The target is DsrE, a sulfurtransferase from Moorellales. Its binding site combines a helical surface, the C-terminal strand and nearby loops, and the binder is a 77-residue miniprotein.

Target sequence: MAQLCLVVQTGPYTYQNLDTAYGLARAALAKGHGVSLFLYIDGVVAANKNIDAPGERNIAAMLQELAAAGVRIASCGACSKFRGITDEMYIDGAEMGSLVDMADMIQEADVLINFGF

Starting binder: NDEAFIRRLEESFDDIDMSHQTFRKKSDKLPEQYRILPLIRKLHYYYNKGNFSEDEKAVILARIEQLALEFLDALGI

This is the structural model for those sequences.
């Protein structure tokens, strides 16, 4: 049993980093590991439940699936507000947090994987 | 067949950009086996953007799942 912390700085549908983080989280959960996910900078967009992707994978729904499976999901609240995304717009199971939450997630993790620009 | 399809697809990858991943906590050294993550990312790109049949997409997705497990094994977890 290990704890993984995944930090994603890039937005959905551009760099496939949220796709990669989702796949890693599922594989880790299947092996009995813990996972936390922190949405930073442009990554905060993925928590928006209003994402509408007809004919395409819905990344917000994928994150909600992870939260239902026990992944802690938190975001940089300031980054979210800069992008016009308020806490009531978030998927269930994601929390609007801060870099303090990211630091706590990193501190408790055995492995940190950061997906940047 | 599925193996030949995946081999041909992966051989078409010209460059895998490592600039988007950073590993901390356990070690600042990133062994070459961590190239598995950029490969997974590239496969997702083709899964999402490519003109593949549903059968071909299923093969790509199965490869992605296999590589995710291999990555965790390489970490010793």

All structures and outcomes here come from computer prediction, and none has been measured in an experiment. Each round mutates the current lead, meaning the best binder so far, and is judged against it. Mutations always refer to the binder.

Round 1. What does Ser19Gly/His20Arg/Phe23Ile do in the binder's strand and the loop before it?

Prediction: Binding is essentially unchanged. Where His20 rested against target Gly116, arginine makes backbone hydrogen bonds with target Gly116 and Phe117. Ile23 gains packing against target Ile113, while position 19 stays peripheral. Binder Leu37 and Ile40 lose their contacts with the target helix, possibly offsetting the gains. The starting design remains the current lead.

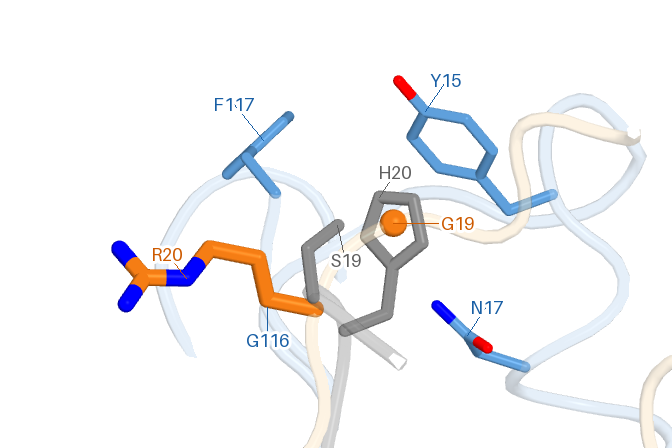
His20Arg and Ser19Gly near target Gly116 and Phe117, with old side chains gray, new ones orange and target residues blue. The close-ups each come from a single predicted structure, whose polar contacts are dashed; the text goes by what most predictions agree on, which may be fewer bonds.

Round 2. How does Lys25Thr fare in the loop after the strand?

Prediction: It comes out about level and is not kept. Lysine hydrogen-bonds to the backbone of target Ile106, Gln107 and Ala109, whereas the shorter threonine only grazes the surface. Binder Lys26 takes over the bonds to target Gln107 and Ala109, which may compensate.

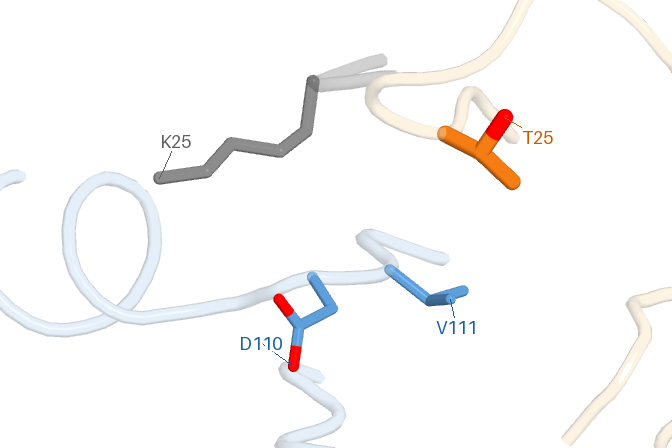
Lys25Thr near target Asp110 and Val111, with the old binder laid onto the new pose.

Round 3. What follows from Leu37Tyr/Ile40Trp in the binder's second helix?

Prediction: The pair is predicted to destabilize the complex. Leu37 and Ile40 lie against target Leu24 and Thr20, respectively. The variant cannot be placed reliably, so its contacts are unknown. Large aromatic rings may crowd the meeting helices, though neither mutation is tested alone.

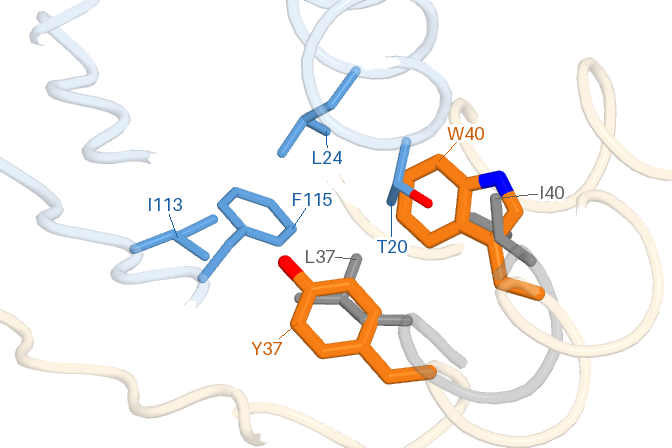
Leu37Tyr/Ile40Trp with target Thr20, Leu24, Ile113 and Phe115.

Round 4. What is the effect of Ser19Leu/Thr22Ser/Ala68His, spread over loop, strand and third helix?

Prediction: Computed binding stays about the same, and the set is dropped. His68 packs against target Gly23, Leu24 and Ala27, which alanine hardly reached. Positions 19 and 22 lose their faint contacts, however, and binder Leu37 and Leu69 give up packing on the target helix.

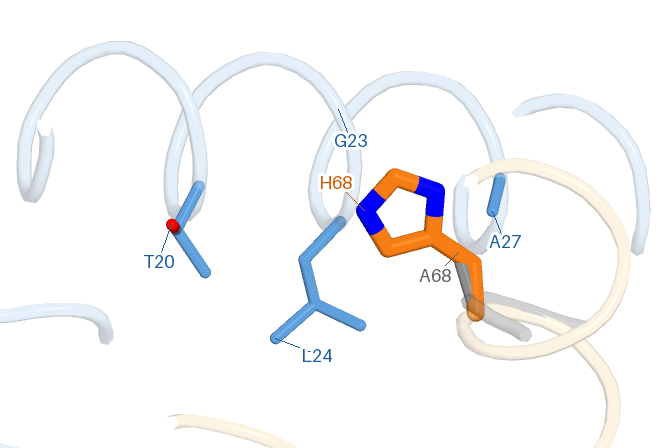
Ala68His beside target Gly23, Leu24 and Ala27.

Round 5. What happens with Gln21Tyr/Leu72Gln/Ile77Val, in the strand, third helix and tail?

Prediction: This is expected to be a weaker binder. Gln21 had little contact, but Leu72 covered target Ala27, Ala28 and Lys31, and Ile77 nestled against target Ala2, Leu4 and His33. No dependable pose emerges for the variant. Lost hydrophobic packing is a plausible cause, although the mutations cannot be separated.

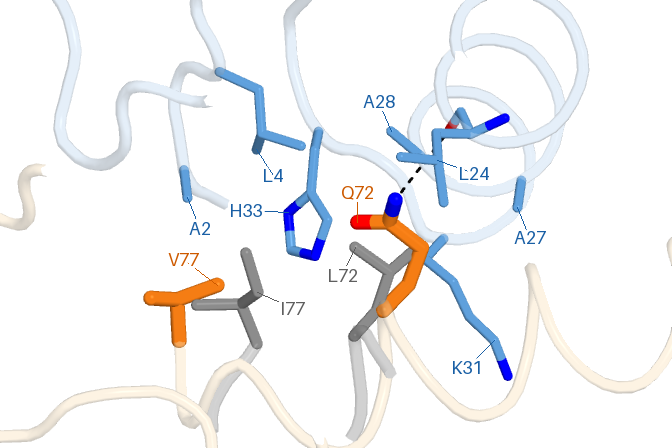
Leu72Gln and Ile77Val with target Ala2, Leu4, Ala27, Ala28 and His33.

Round 6. How does Ala68Gln alone affect the third helix?

Prediction: Predicted binding is improved, and this variant becomes the current lead. Glutamine lies against target Gly23 and Leu24, which alanine only brushed. Glycine leaves a hollow on a helix surface that a longer, flexible side chain may fill. Histidine also reached it in round 4 without a net gain, but came with other mutations.

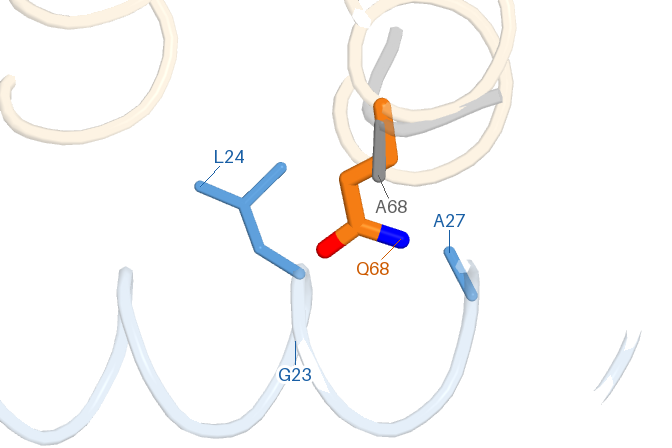
Ala68Gln facing target Gly23, Leu24 and Ala27.

Round 7. What does Asp17Pro do in the loop before the strand?

Prediction: It makes no clear difference and is set aside. Aspartate had no consistent partner, and proline just reaches target Tyr15. Binder Ser19 gains hydrogen bonds to target Asn17 and Gly116, while binder His20, Phe23 and Ile40 each lose contact, suggesting an even trade.

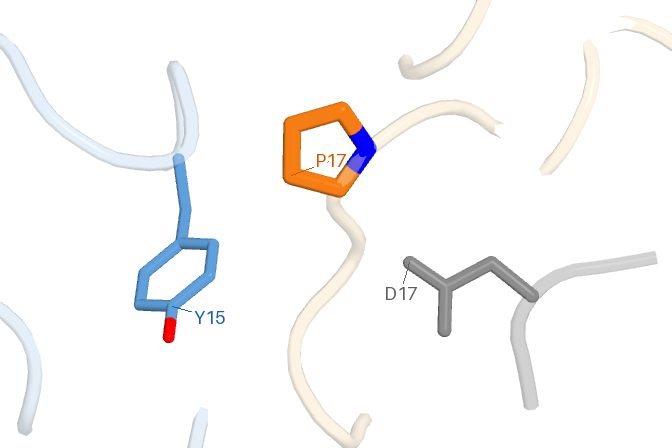
Asp17Pro near target Tyr15, with the old binder superimposed on the new pose.

Round 8. How does the binder respond to Ile77Asn at its C-terminus?

Prediction: Predicted binding is greatly reduced. Isoleucine packed against target Ala2, Leu4 and His33, and the asparagine variant has no trustworthy placement. This single mutation shows that the last residue matters, probably because a polar amide is a poor substitute for hydrocarbon on this largely nonpolar patch.

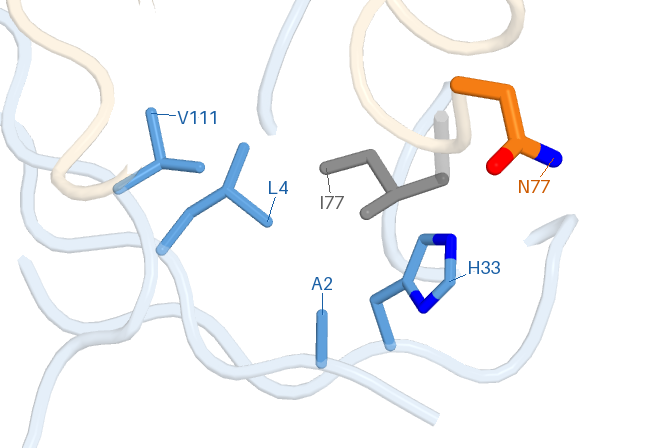
Ile77Asn near target Ala2, Leu4, His33 and Val111, with the variant laid onto the earlier pose.

Round 9. What comes of His44Asn in the second helix?

Prediction: The variant roughly ties with the current lead, which stays. Histidine packed against target Asp19 and Thr20. Asparagine keeps the former contact and hydrogen-bonds to the latter residue, so either polar side chain appears to suit this spot.

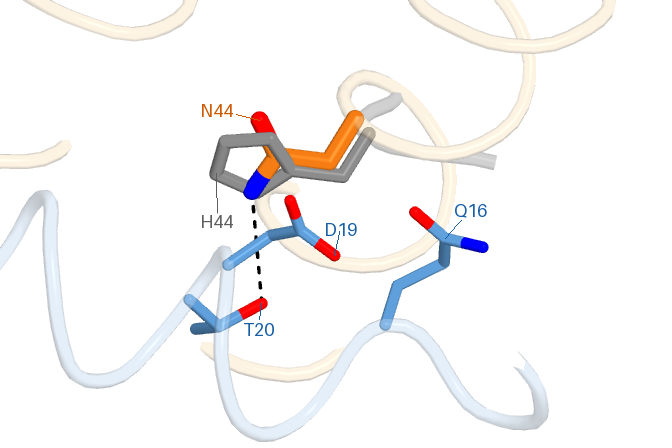
His44Asn with target Gln16, Asp19 and Thr20.

Round 10. And Arg41Leu, one helical turn away?

Prediction: Modelled binding is unchanged, so arginine stays. It lies against target Tyr15 and hydrogen-bonds to that residue's backbone, whereas leucine packs against target Asn17 and Thr20. The positive charge seems dispensable when other packing replaces its contacts.

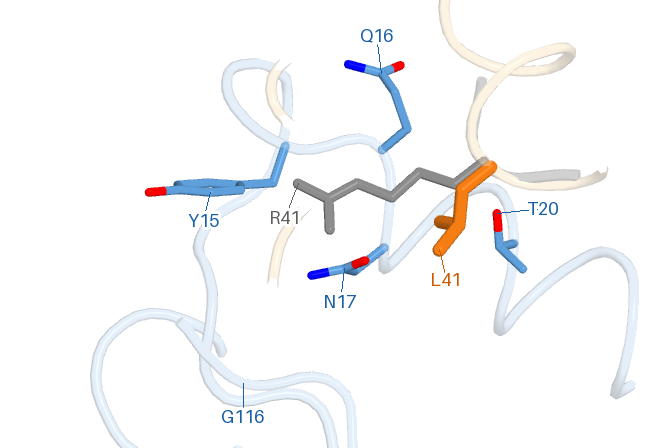
Arg41Leu among target Tyr15, Asn17 and Thr20.

Round 11. How does Asp17Pro/Arg41Ile/Leu75Ala fare, across the loop and two helices?

Prediction: It comes out ahead, and all three mutations are carried forward. Ile41 exchanges arginine's contacts with target Tyr15 for packing against target Thr20 and Phe115, a reasonable setting for a branched hydrophobic residue. Pro17 now leans on target Tyr15, while position 75 only skims target Val111 before and after. Proline alone was neutral, and no single mutation can be credited.

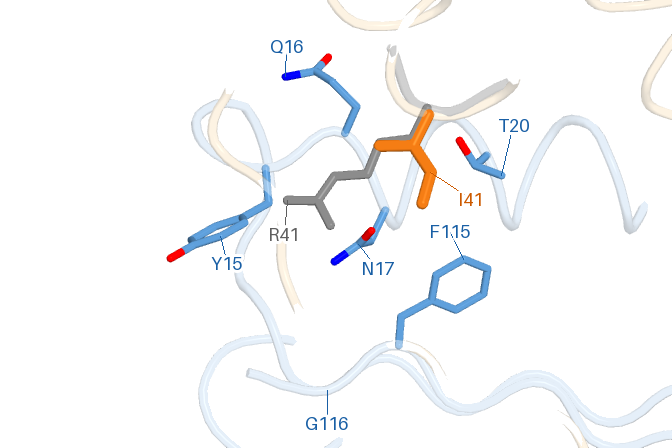
Arg41Ile with target Tyr15, Thr20 and Phe115.

Round 12. What does Thr22Ser do within the strand?

Prediction: The complex is expected to be about as stable, and threonine is retained. Both residues pair with target Asn114 through a backbone hydrogen bond, which would explain why removing a side-chain methyl group matters little.

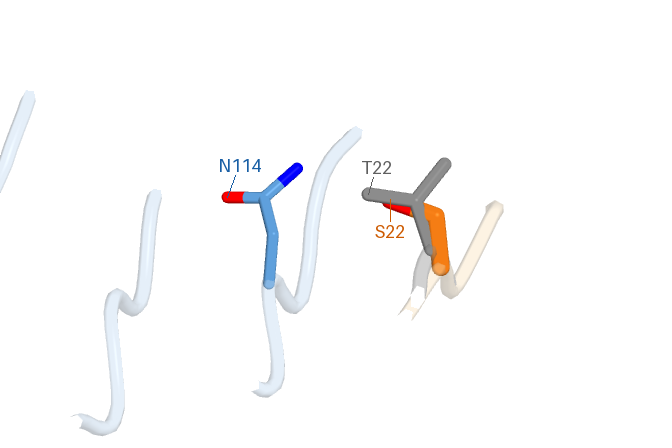
Thr22Ser opposite target Asn114.

Round 13. What is the result of Leu37Phe in the second helix?

Prediction: The variant falls far behind. Leucine touches target Phe115, and phenylalanine adds target Leu24 and Ile113. Yet binder Ile41 loses target Phe115, and binder Phe23 loses target Val111. The ring may disturb the surrounding fit, consistent with the aromatic substitutions in round 3. More contacts at one residue need not improve the whole interface.

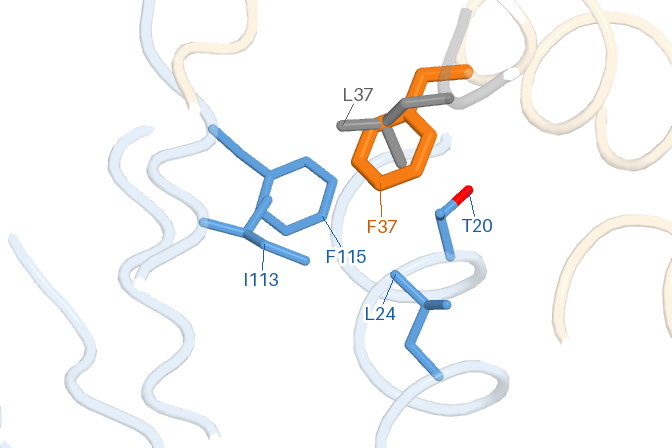
Leu37Phe among target Leu24, Ile113 and Phe115.

Round 14. What happens with Ser19Gly alone, in the loop before the strand?

Prediction: Glycine is predicted to stabilize the complex and joins the current lead. Serine packed against target Tyr15 and Phe117 and hydrogen-bonded to target Asn17 and Gly116, while glycine makes only glancing contact. In exchange, binder Pro17 reaches target Thr14, and binder His20 pairs its backbone with target Phe117. Glycine's flexibility may let its neighbors settle, although the round 1 combination containing it brought no gain.

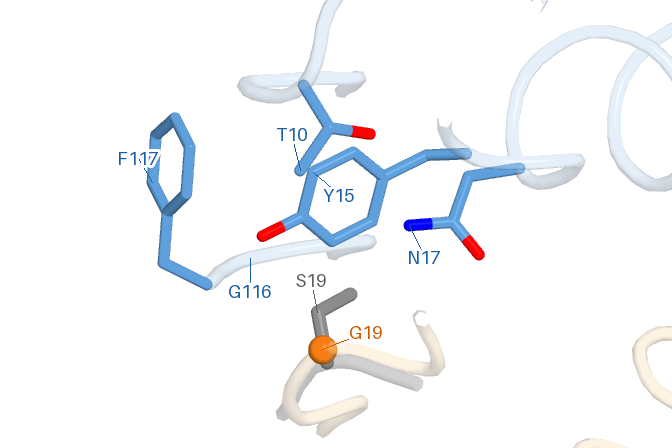
Ser19Gly near target Tyr15, Asn17, Gly116 and Phe117.

Round 15. What does Lys25Thr/His44Asn do as a pair?

Prediction: Predicted binding is greatly improved, and both mutations are kept. Lys25 by now only brushed target Asp110, whereas threonine packs against target Val111. Asn44 preserves histidine's contact with target Gln16 and hydrogen bond to target Thr20. Binder Arg24 and Gln68 gain hydrogen bonds to the backbone of target Ala109 and Gly23, respectively. Each mutation was neutral earlier, so the gain seems to depend on their pairing or on the intervening changes.

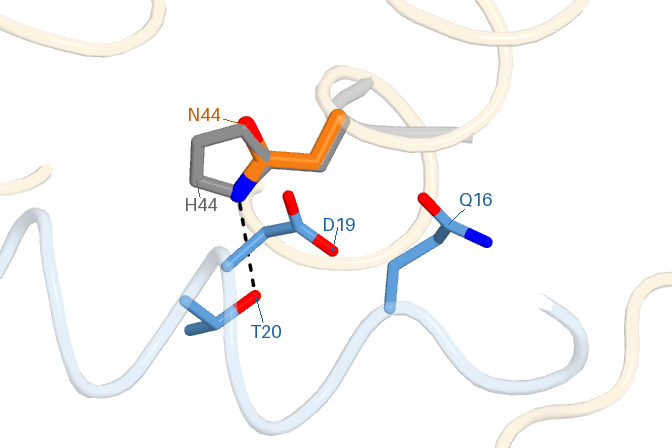
His44Asn beside target Gln16, Asp19 and Thr20.

Round 16. What if Asn44His restores the histidine?

Prediction: The two designs are about even, and Asn44 remains. Histidine keeps the hydrogen bond to target Thr20 and adds packing against target Asp19 and Thr20, while binder Gln68 loses its bond to target Gly23. This reversal points to Thr25 as the main source of the previous gain, in this sequence background.

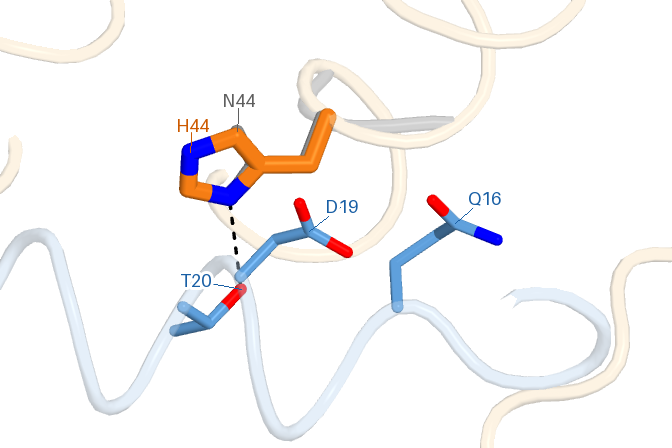
Asn44His facing target Gln16, Asp19 and Thr20.

Round 17. How does Phe23Ile fare by itself in the strand?

Prediction: It is expected to be a stronger binder and becomes the current lead. Phenylalanine packed against target Ile113, whereas isoleucine only grazes target Leu112, against which binder Arg24 now packs. The contacts do not readily explain the gain. Isoleucine's preference for strands may help, though no benefit showed in the different setting of round 1.

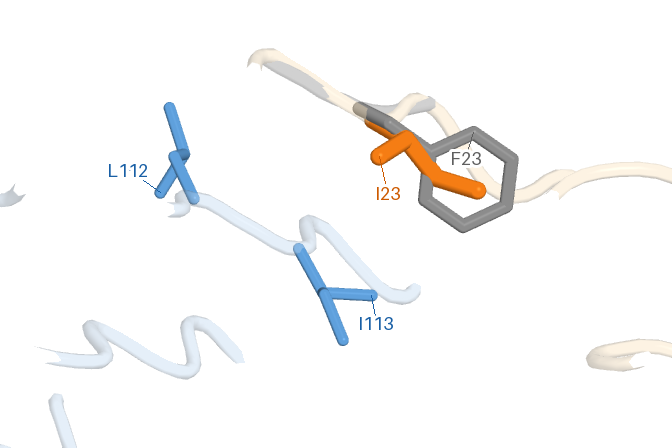
Phe23Ile alongside target Leu112 and Ile113.

Round 18. What follows from Gln21Tyr/Lys26Tyr/Ile77Gln, in the strand, adjoining loop and tail?

Prediction: Computed binding is reduced. Tyr26 gains packing against target Asp110, but Tyr21 loosens glutamine's contact with target Phe115. Gln77 holds on to target His33 while losing isoleucine's contacts with target Ala2, Lys31 and Val111. The polar tail is a likely contributor, given round 8, but is not isolated here.

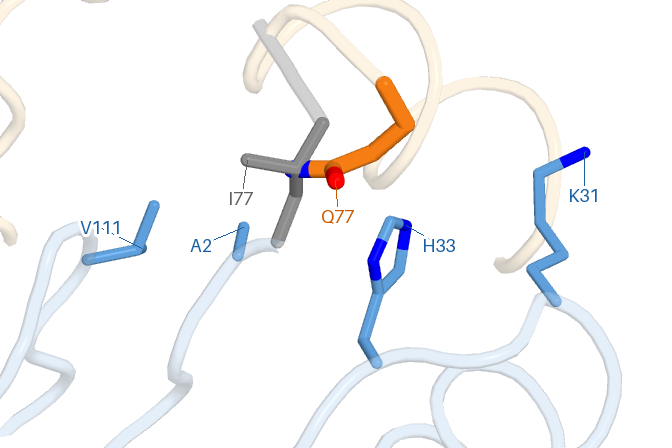
Ile77Gln with target Ala2, Lys31, His33 and Val111.

Round 19. What does Ala75Leu/Ile77Tyr do at the binder's C-terminal end?

Prediction: The pair comes out behind. Position 75 contacts target Val111 either way. Tyr77 keeps target Ala2 and Val111 and adds target Asp110, but loses isoleucine's packing against target His33 and its backbone hydrogen bonds to target Lys31 and His33. The larger ring may displace the tail, though Leu75 could also contribute.

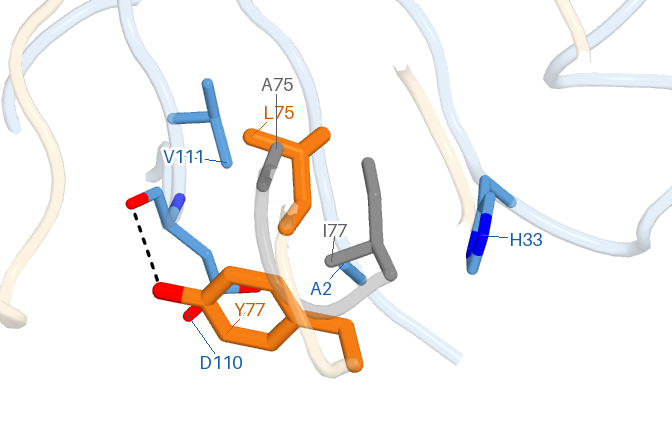
Ile77Tyr and Ala75Leu near target Ala2, His33, Asp110 and Val111.

The best design overall is the one from round 17, which is far ahead of the start in the prediction. It carries Asp17Pro/Ser19Gly/Phe23Ile/Lys25Thr/Arg41Ile/His44Asn/Ala68Gln/Leu75Ala, and its interface is modelled with confidence.

Final binder: NDEAFIRRLEESFDDIPMGHQTIRTKSDKLPEQYRILPLIIKLNYYYNKGNFSEDEKAVILARIEQLQLEFLDAAGI

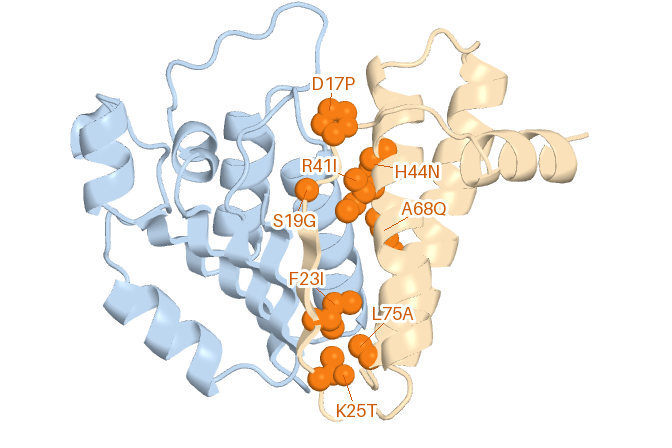
The final complex, with the target pale blue, the binder pale orange and side chains that differ from the start as orange spheres.

Against this target, the predictions favor a binder strand flanked by helical packing. Binder His20, Thr22 and Arg24 pair their backbones with the target between Leu112 and Phe117. Around them, Gly19, Ile23 and probably Thr25 are preferred, although their benefits appear only in the later backgrounds. Binder Pro17 rests on target Thr14 and Tyr15.

In the second helix, the predictions favor aliphatic side chains at 37, 40 and 41, against target Thr20 and Phe115. Position 44 accepts asparagine or histidine, and binder Asn48 hydrogen-bonds to target Gln16 and Asp19. In the third helix, glutamine at 68 suits the surface over target Gly23, while Phe71 and Leu72 supply hydrophobic packing around target Leu24, Ala27 and Ala28. The tail does best with isoleucine at 77, against target Ala2, His33 and Val111. The clearest things to avoid, by these predictions, are an aromatic ring at binder position 37 and a polar replacement for Ile77.